Mutating a minibinder against a Hyphomonas exonuclease

The target was an exonuclease from Hyphomonas sp.

Target sequence: MFVKKFSHIAPPVSIEELKTVESDNGRFYLAPGKKNYPSVTTVCGYEKNKIFAAWRAKNPEEALRTQVRGNTLHEACENYLNNKPIGTLAPNEAMLFHNMKRGVDRIDNVRALEAPLWSHNLRLAGRVDCVAEFDGKLSIIDFKGSTRKKNPSKISNYFCQATAYSIMWKEMMGENIEQIVVLISSEDGANQIFVKNPMEYVPELKRMLDLYYKENAELLVEKQEESLF

Starting binder: MESLRDFFKELLKEFGLDDEEFETYYALLEEKIEEFGIELDEETLEIIEEKLRDMFEVMMQYDVDFNNETVVEFFEIMLEELKEELNN

All structures were generated by a model, and all binding effects were predicted from them rather than measured.

1. For the binder's methionine 60 to glutamate in helix 3 and glutamate 73 to glutamine in helix 4, the model expected binding to rise. Glu60 still lay against the target's Lys150, but added a salt bridge to Arg148 and a hydrogen bond to Asn151's backbone. An acid plausibly suited this basic loop. Gln73 kept its hydrogen bonds to the target's Trp55 and Asn59. This mutant became the running best.

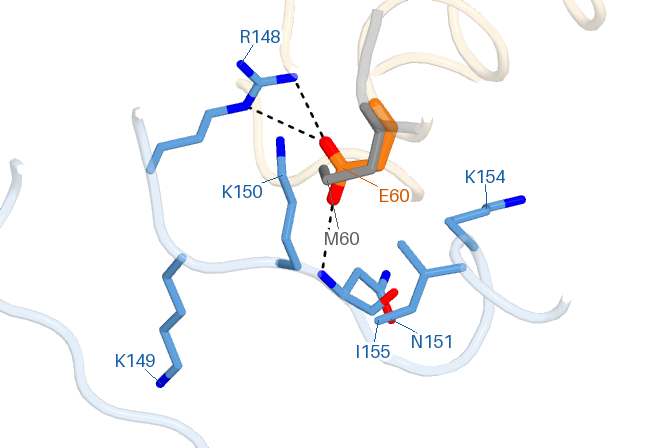
Methionine 60 to glutamate near the target's Arg148, Lys150 and Asn151, with the old side chain gray, the new orange and the target blue. Only one of the repeated predictions is pictured each time, with dashes for its possible hydrogen bonds; the text goes by what most predictions agree on, which may be fewer bonds.

2. With valine 58 to threonine, tyrosine 62 to lysine, valine 64 to isoleucine and threonine 70 to asparagine installed, the binder was predicted to be superior. In helix 3, Thr58 preserved the packing against the target's Lys48, Ile51 and Phe52, while Lys62 traded a hydrogen bond to Gly45's backbone for one to Asn49. Ile64, in the following loop, still covered the target's Phe52 and Trp55, and Asn70 in helix 4 added a hydrogen bond to that tryptophan. All four were carried forward.

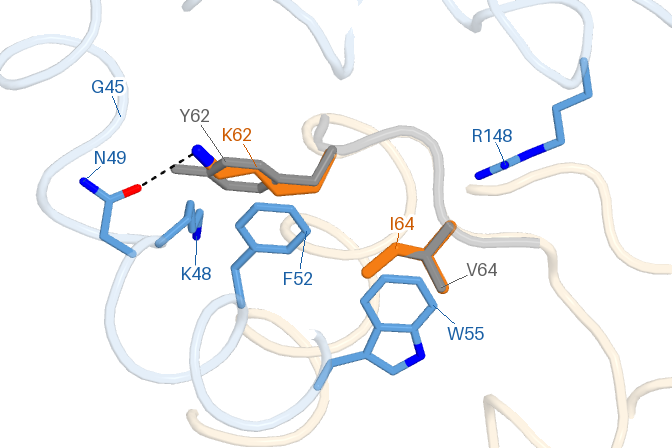
Tyrosine 62 to lysine and valine 64 to isoleucine by the target's Asn49, Phe52 and Trp55.

3. The mutant with aspartate 63 to glutamine and isoleucine 64 to leucine was computed to bind far less tightly than the running best. Asp63 had formed salt bridges with the target's Arg69, Arg148 and Lys150, and hydrogen bonds with Ser146 and Thr147. Neutral Gln63 gave these up for hydrogen bonds to Arg69 and Tyr158, probably a poor exchange amid so much positive charge. Leu64 lost its backbone bond to the target's Arg148.

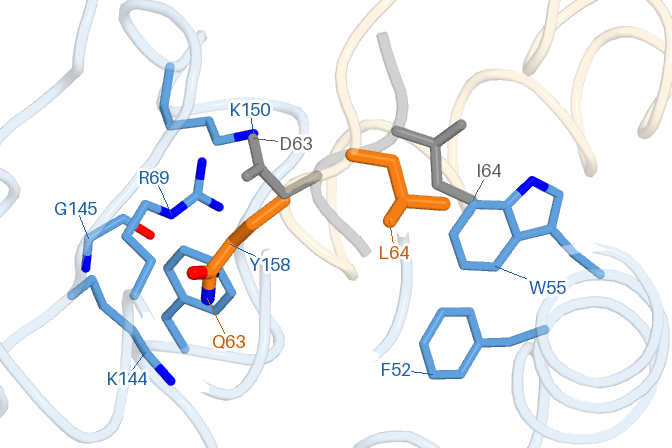
Aspartate 63 to glutamine and isoleucine 64 to leucine near the target's Trp55, Arg69 and Tyr158.

4. After phenylalanine 15 to leucine in helix 1 and glutamine 61 to asparagine in helix 3, predicted engagement of the target waned sharply. Leu15 still touched the target's Lys154. The shorter Asn61 made hydrogen bonds but no longer packed against the target's Lys48 and Asn157. Reach may have mattered, though these modest changes hardly explained so large a drop.

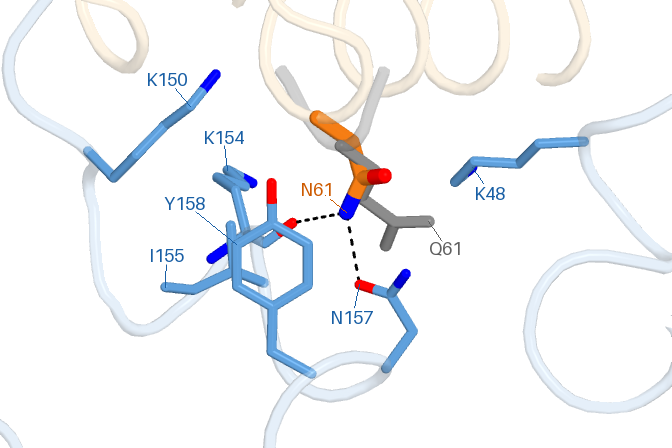
Glutamine 61 to asparagine among the target's Lys48, Lys154, Asn157 and Tyr158.

5. For glutamate 60 to aspartate, glutamine 73 to glycine and isoleucine 77 to valine, the model expected binding to fall. Asp60 formed salt bridges with the target's Arg148 and Lys150 but lost the bond to Asn151. Gly73 abandoned the target's Lys58 and Asn59, and glycine also tends to destabilize helices. Val77 stayed against the target's Ala54 and Trp55.

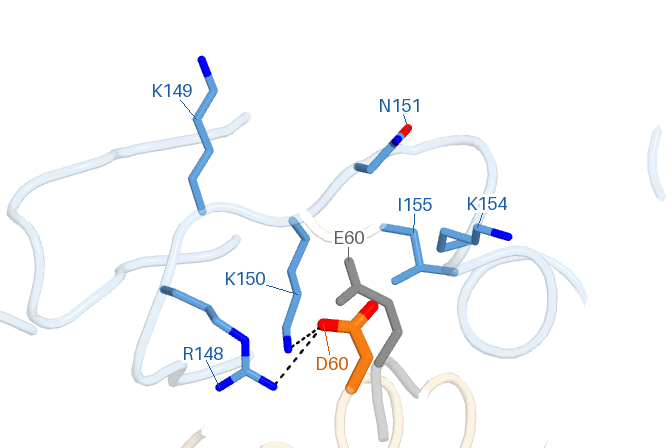
Glutamate 60 to aspartate beside the target's Arg148, Lys150 and Asn151.

6. With aspartate 54 to arginine, glutamate 60 to leucine, lysine 62 to arginine and phenylalanine 74 to tyrosine, the predicted binder was far inferior. The model could not place it reliably. The replaced acids had paired with the target's Lys48 and Arg148, so poorer charge matching was a possible cause.

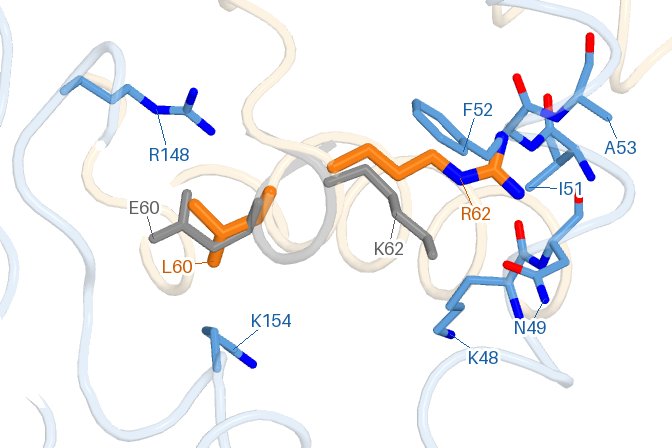
Glutamate 60 to leucine and lysine 62 to arginine, laid onto the earlier pose near the target's Lys48, Phe52 and Arg148.

7. The mutant carrying glutamate 60 to asparagine, aspartate 65 to glutamate, phenylalanine 74 to isoleucine and glutamate 76 to lysine was predicted to bind less tightly. Asn60 and Lys76 forfeited salt bridges to the target's Arg148 and Lys58, respectively, and Glu65 approached the like-charged Glu62 of the target. Ile74 retained the packing on the target's Ile51 and Trp55, which suggested that the trouble was electrostatic.

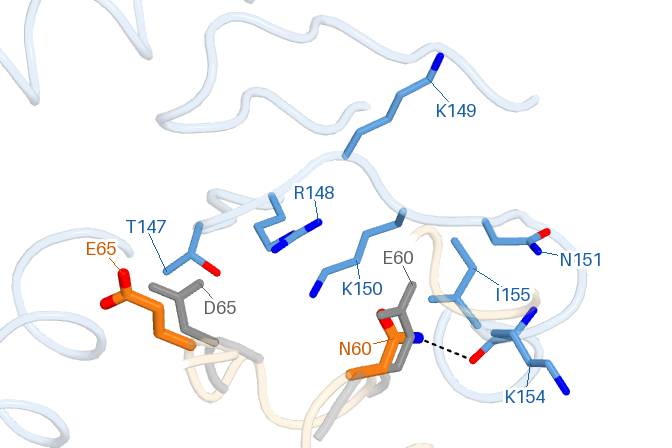
Glutamate 60 to asparagine and aspartate 65 to glutamate along the target's Thr147, Arg148 and Lys150.

8. Following glutamate 14 to aspartate, arginine 53 to isoleucine, glutamate 60 to tryptophan and lysine 62 to isoleucine, modelled engagement weakened greatly. No trustworthy pose emerged. Tryptophan could not have replaced Glu60's salt bridge to the target's Arg148, but the fault could not be assigned to one mutation.

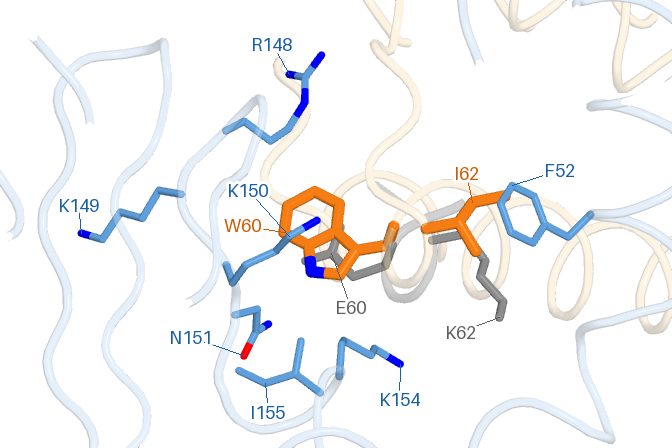
Glutamate 60 to tryptophan and lysine 62 to isoleucine near the target's Phe52, Arg148 and Lys150.

9. For aspartate 54 to leucine, phenylalanine 66 to tyrosine and glutamate 69 to lysine, the model expected binding to rise. Leu54, in helix 3, exchanged a salt bridge with the target's Lys48 for packing against Glu47, Lys48 and Ile51, presumably extending the nonpolar contact. Tyr66, in the loop, added a hydrogen bond to the target's Arg148. In helix 4, where Glu69 had lacked a stable partner, Lys69 reached the target's Asn59 and paired with its Glu62. Together they made the new running best.

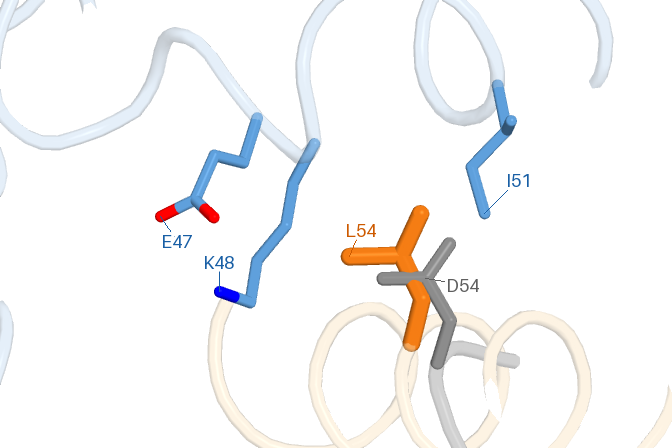
Aspartate 54 to leucine against the target's Glu47, Lys48 and Ile51.

10. With glutamate 14 to lysine, leucine 54 to tyrosine, lysine 62 to tyrosine and aspartate 65 to asparagine in place, the binder was predicted to be inferior. Both tyrosines gained hydrogen bonds to the target's backbone, and Asn65 turned a repulsion from the target's Glu62 into a hydrogen bond. However, Lys14 lost the salt bridge to the target's Lys154, and the charge reversal may have outweighed those gains.

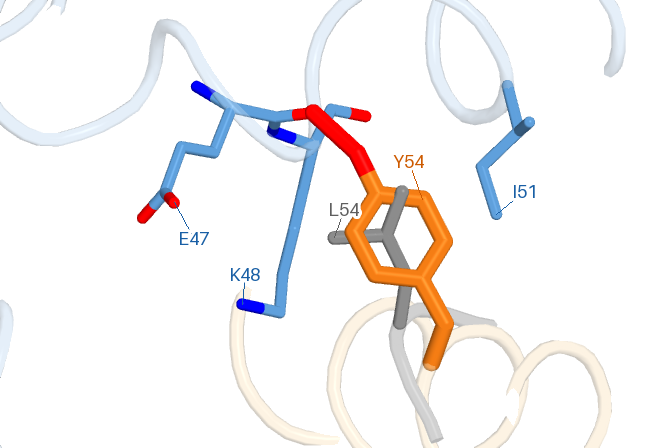
Leucine 54 to tyrosine against the target's Glu47, Lys48 and Ile51.

11. The combination of threonine 58 to serine, glutamine 61 to leucine, aspartate 63 to lysine and isoleucine 64 to valine was computed to bind far less tightly. Its placement was too uncertain to show contacts. Leucine lacked Gln61's hydrogen-bonding amide, and Lys63 would probably have been repelled by the target's Arg69, Arg148 and Lys150.

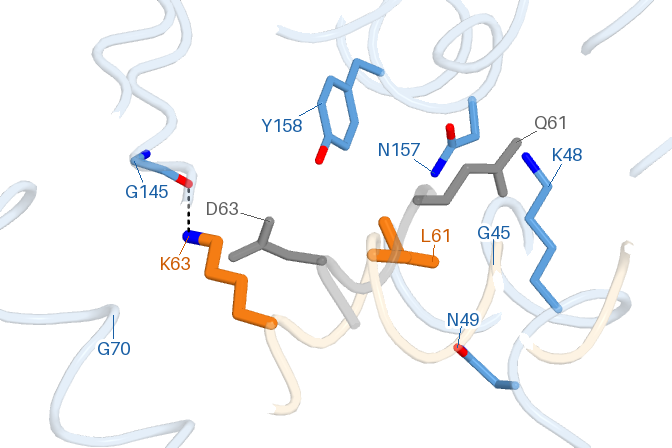
Glutamine 61 to leucine and aspartate 63 to lysine near the target's Lys48, Asn157 and Tyr158.

12. After glutamate 60 to aspartate and glutamine 61 to tryptophan, predicted engagement fell steeply. The binder shifted, taking Asp60 to the target's Thr88 and Leu89 and leaving Trp61 without a lasting contact. Asp60 had stayed in place in mutant 5, so the bulky tryptophan was the likelier cause.

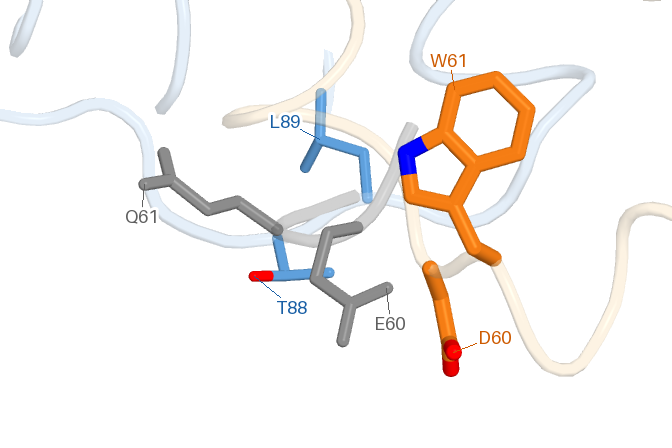
Glutamate 60 to aspartate and glutamine 61 to tryptophan, with the old binder laid onto the new pose by the target's Thr88 and Leu89.

13. For threonine 58 to valine, asparagine 70 to threonine and glutamine 73 to glutamate, all reversions, the model expected binding to fall greatly. Val58 touched the same residues as before, but Thr70 lost the hydrogen bond to the target's Trp55 and only grazed it, while Glu73 no longer packed against the target's Lys58. Helix 4 had apparently loosened its grip, although this only partly explained the size of the loss.

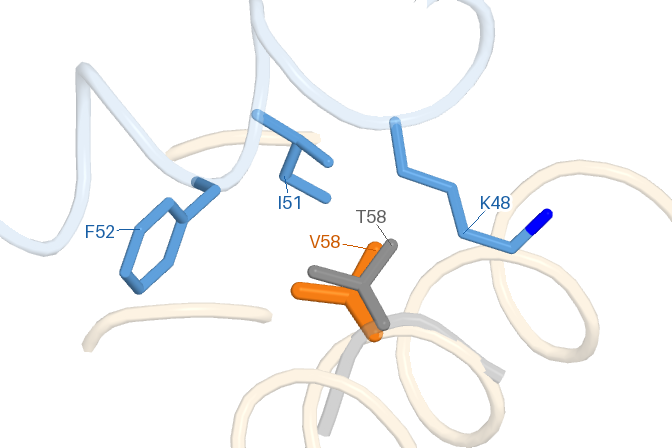
Threonine 58 to valine against the target's Lys48, Ile51 and Phe52.

14. With arginine 53 to methionine, lysine 62 to asparagine, phenylalanine 74 to methionine and glutamate 81 to leucine installed, the predicted binder was about equivalent. Met53 removed a like charge near the target's Lys154. Asn62 still met the target's Phe52, Met74 still covered Ile51 and Trp55, and Leu81 settled against Lys50. These positions seemed tolerant, but the running best stood.

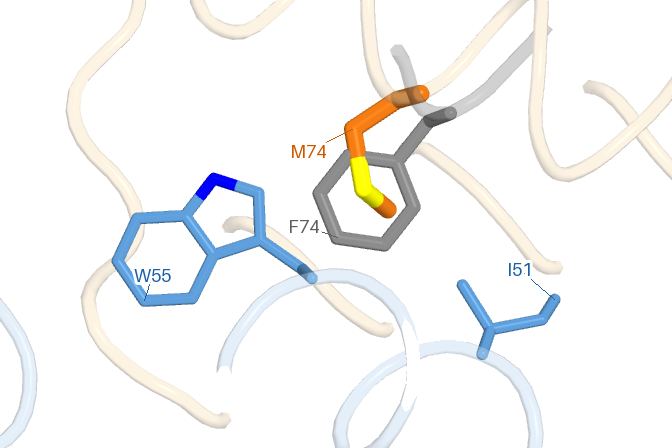
Phenylalanine 74 to methionine against the target's Ile51 and Trp55.

15. The mutant with glutamate 14 to glutamine and glutamate 81 to aspartate was expected to bind about as tightly as the running best. Gln14 replaced the salt bridge to the target's Lys154 with a hydrogen bond and packing, so a neutral partner apparently sufficed. Position 81 stayed peripheral. Neither mutation was kept.

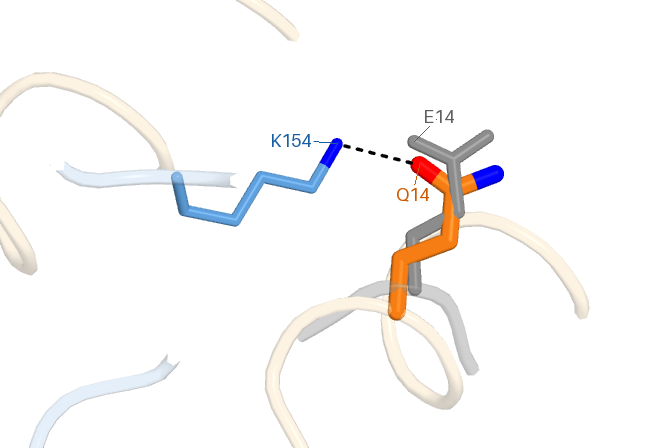
Glutamate 14 to glutamine beside the target's Lys154.

16. With phenylalanine 15 to tyrosine, methionine 59 to leucine, aspartate 63 to glutamine and glutamine 73 to methionine, computed engagement waned sharply. Tyr15 stayed on the target's Lys154, Leu59 lost a backbone bond to Arg148, and Met73 traded its hydrogen bond to Asn59 for more packing. Gln63 again gave up the aspartate's salt bridges, the loss it shared with mutant 3.

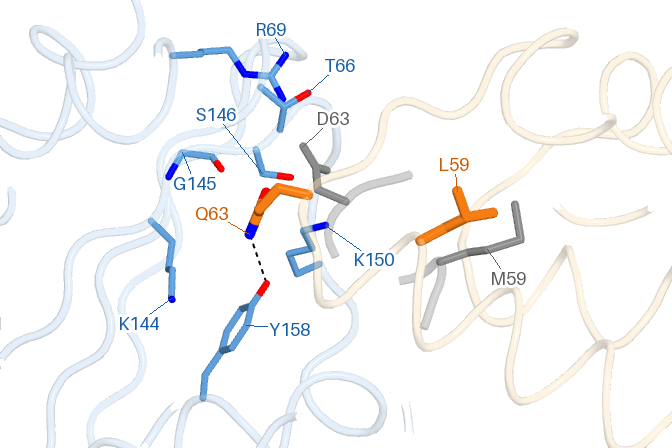
Aspartate 63 to glutamine and methionine 59 to leucine near the target's Arg69, Ser146 and Tyr158.

The best design overall was mutant 9, which included the mutations of mutants 1 and 2. It had a confidently modelled interface and was predicted to bind far better than the start.

Final binder: MESLRDFFKELLKEFGLDDEEFETYYALLEEKIEEFGIELDEETLEIIEEKLRLMFETMEQKDIDYNNKNVVQFFEIMLEELKEELNN

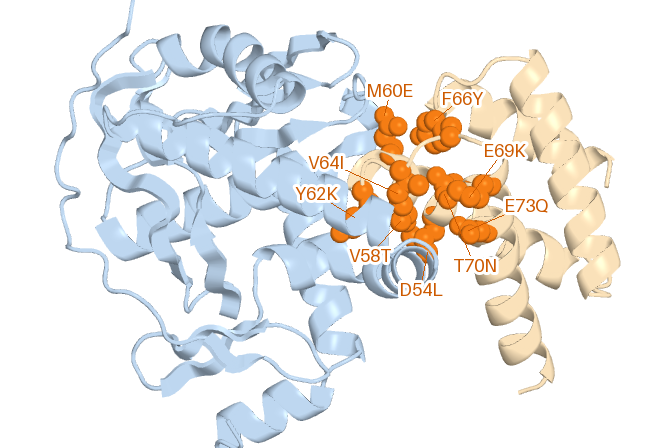
The whole final complex, with the target pale blue, the binder pale orange and side chains that differ from the start as orange spheres.

Since mutations always came in groups, each preference was an inference. Against the target's basic residues Arg69, Arg148 and Lys150, the predictions favored the binder's Asp63 and Glu60, with Tyr66 on Arg148 and Gln61 reaching Asn157 and Tyr158. Over the target's Ile51, Phe52 and Trp55, they favored packing from Leu54, Thr58, Ile64, Ile77 and phenylalanine or methionine at 74. Along helix 4, they favored the amides Asn70 and Gln73 for the target's Trp55 and Asn59, with Lys69 and Glu76 opposite its Glu62 and Lys58. Binder positions 53, 62 and 81 allowed some latitude. The predictions argued against removing the acid at 63, replacing the glutamate at 60, making 61 shorter, bulkier or nonpolar, and putting lysine at 14 or 76, where the target already presented lysines.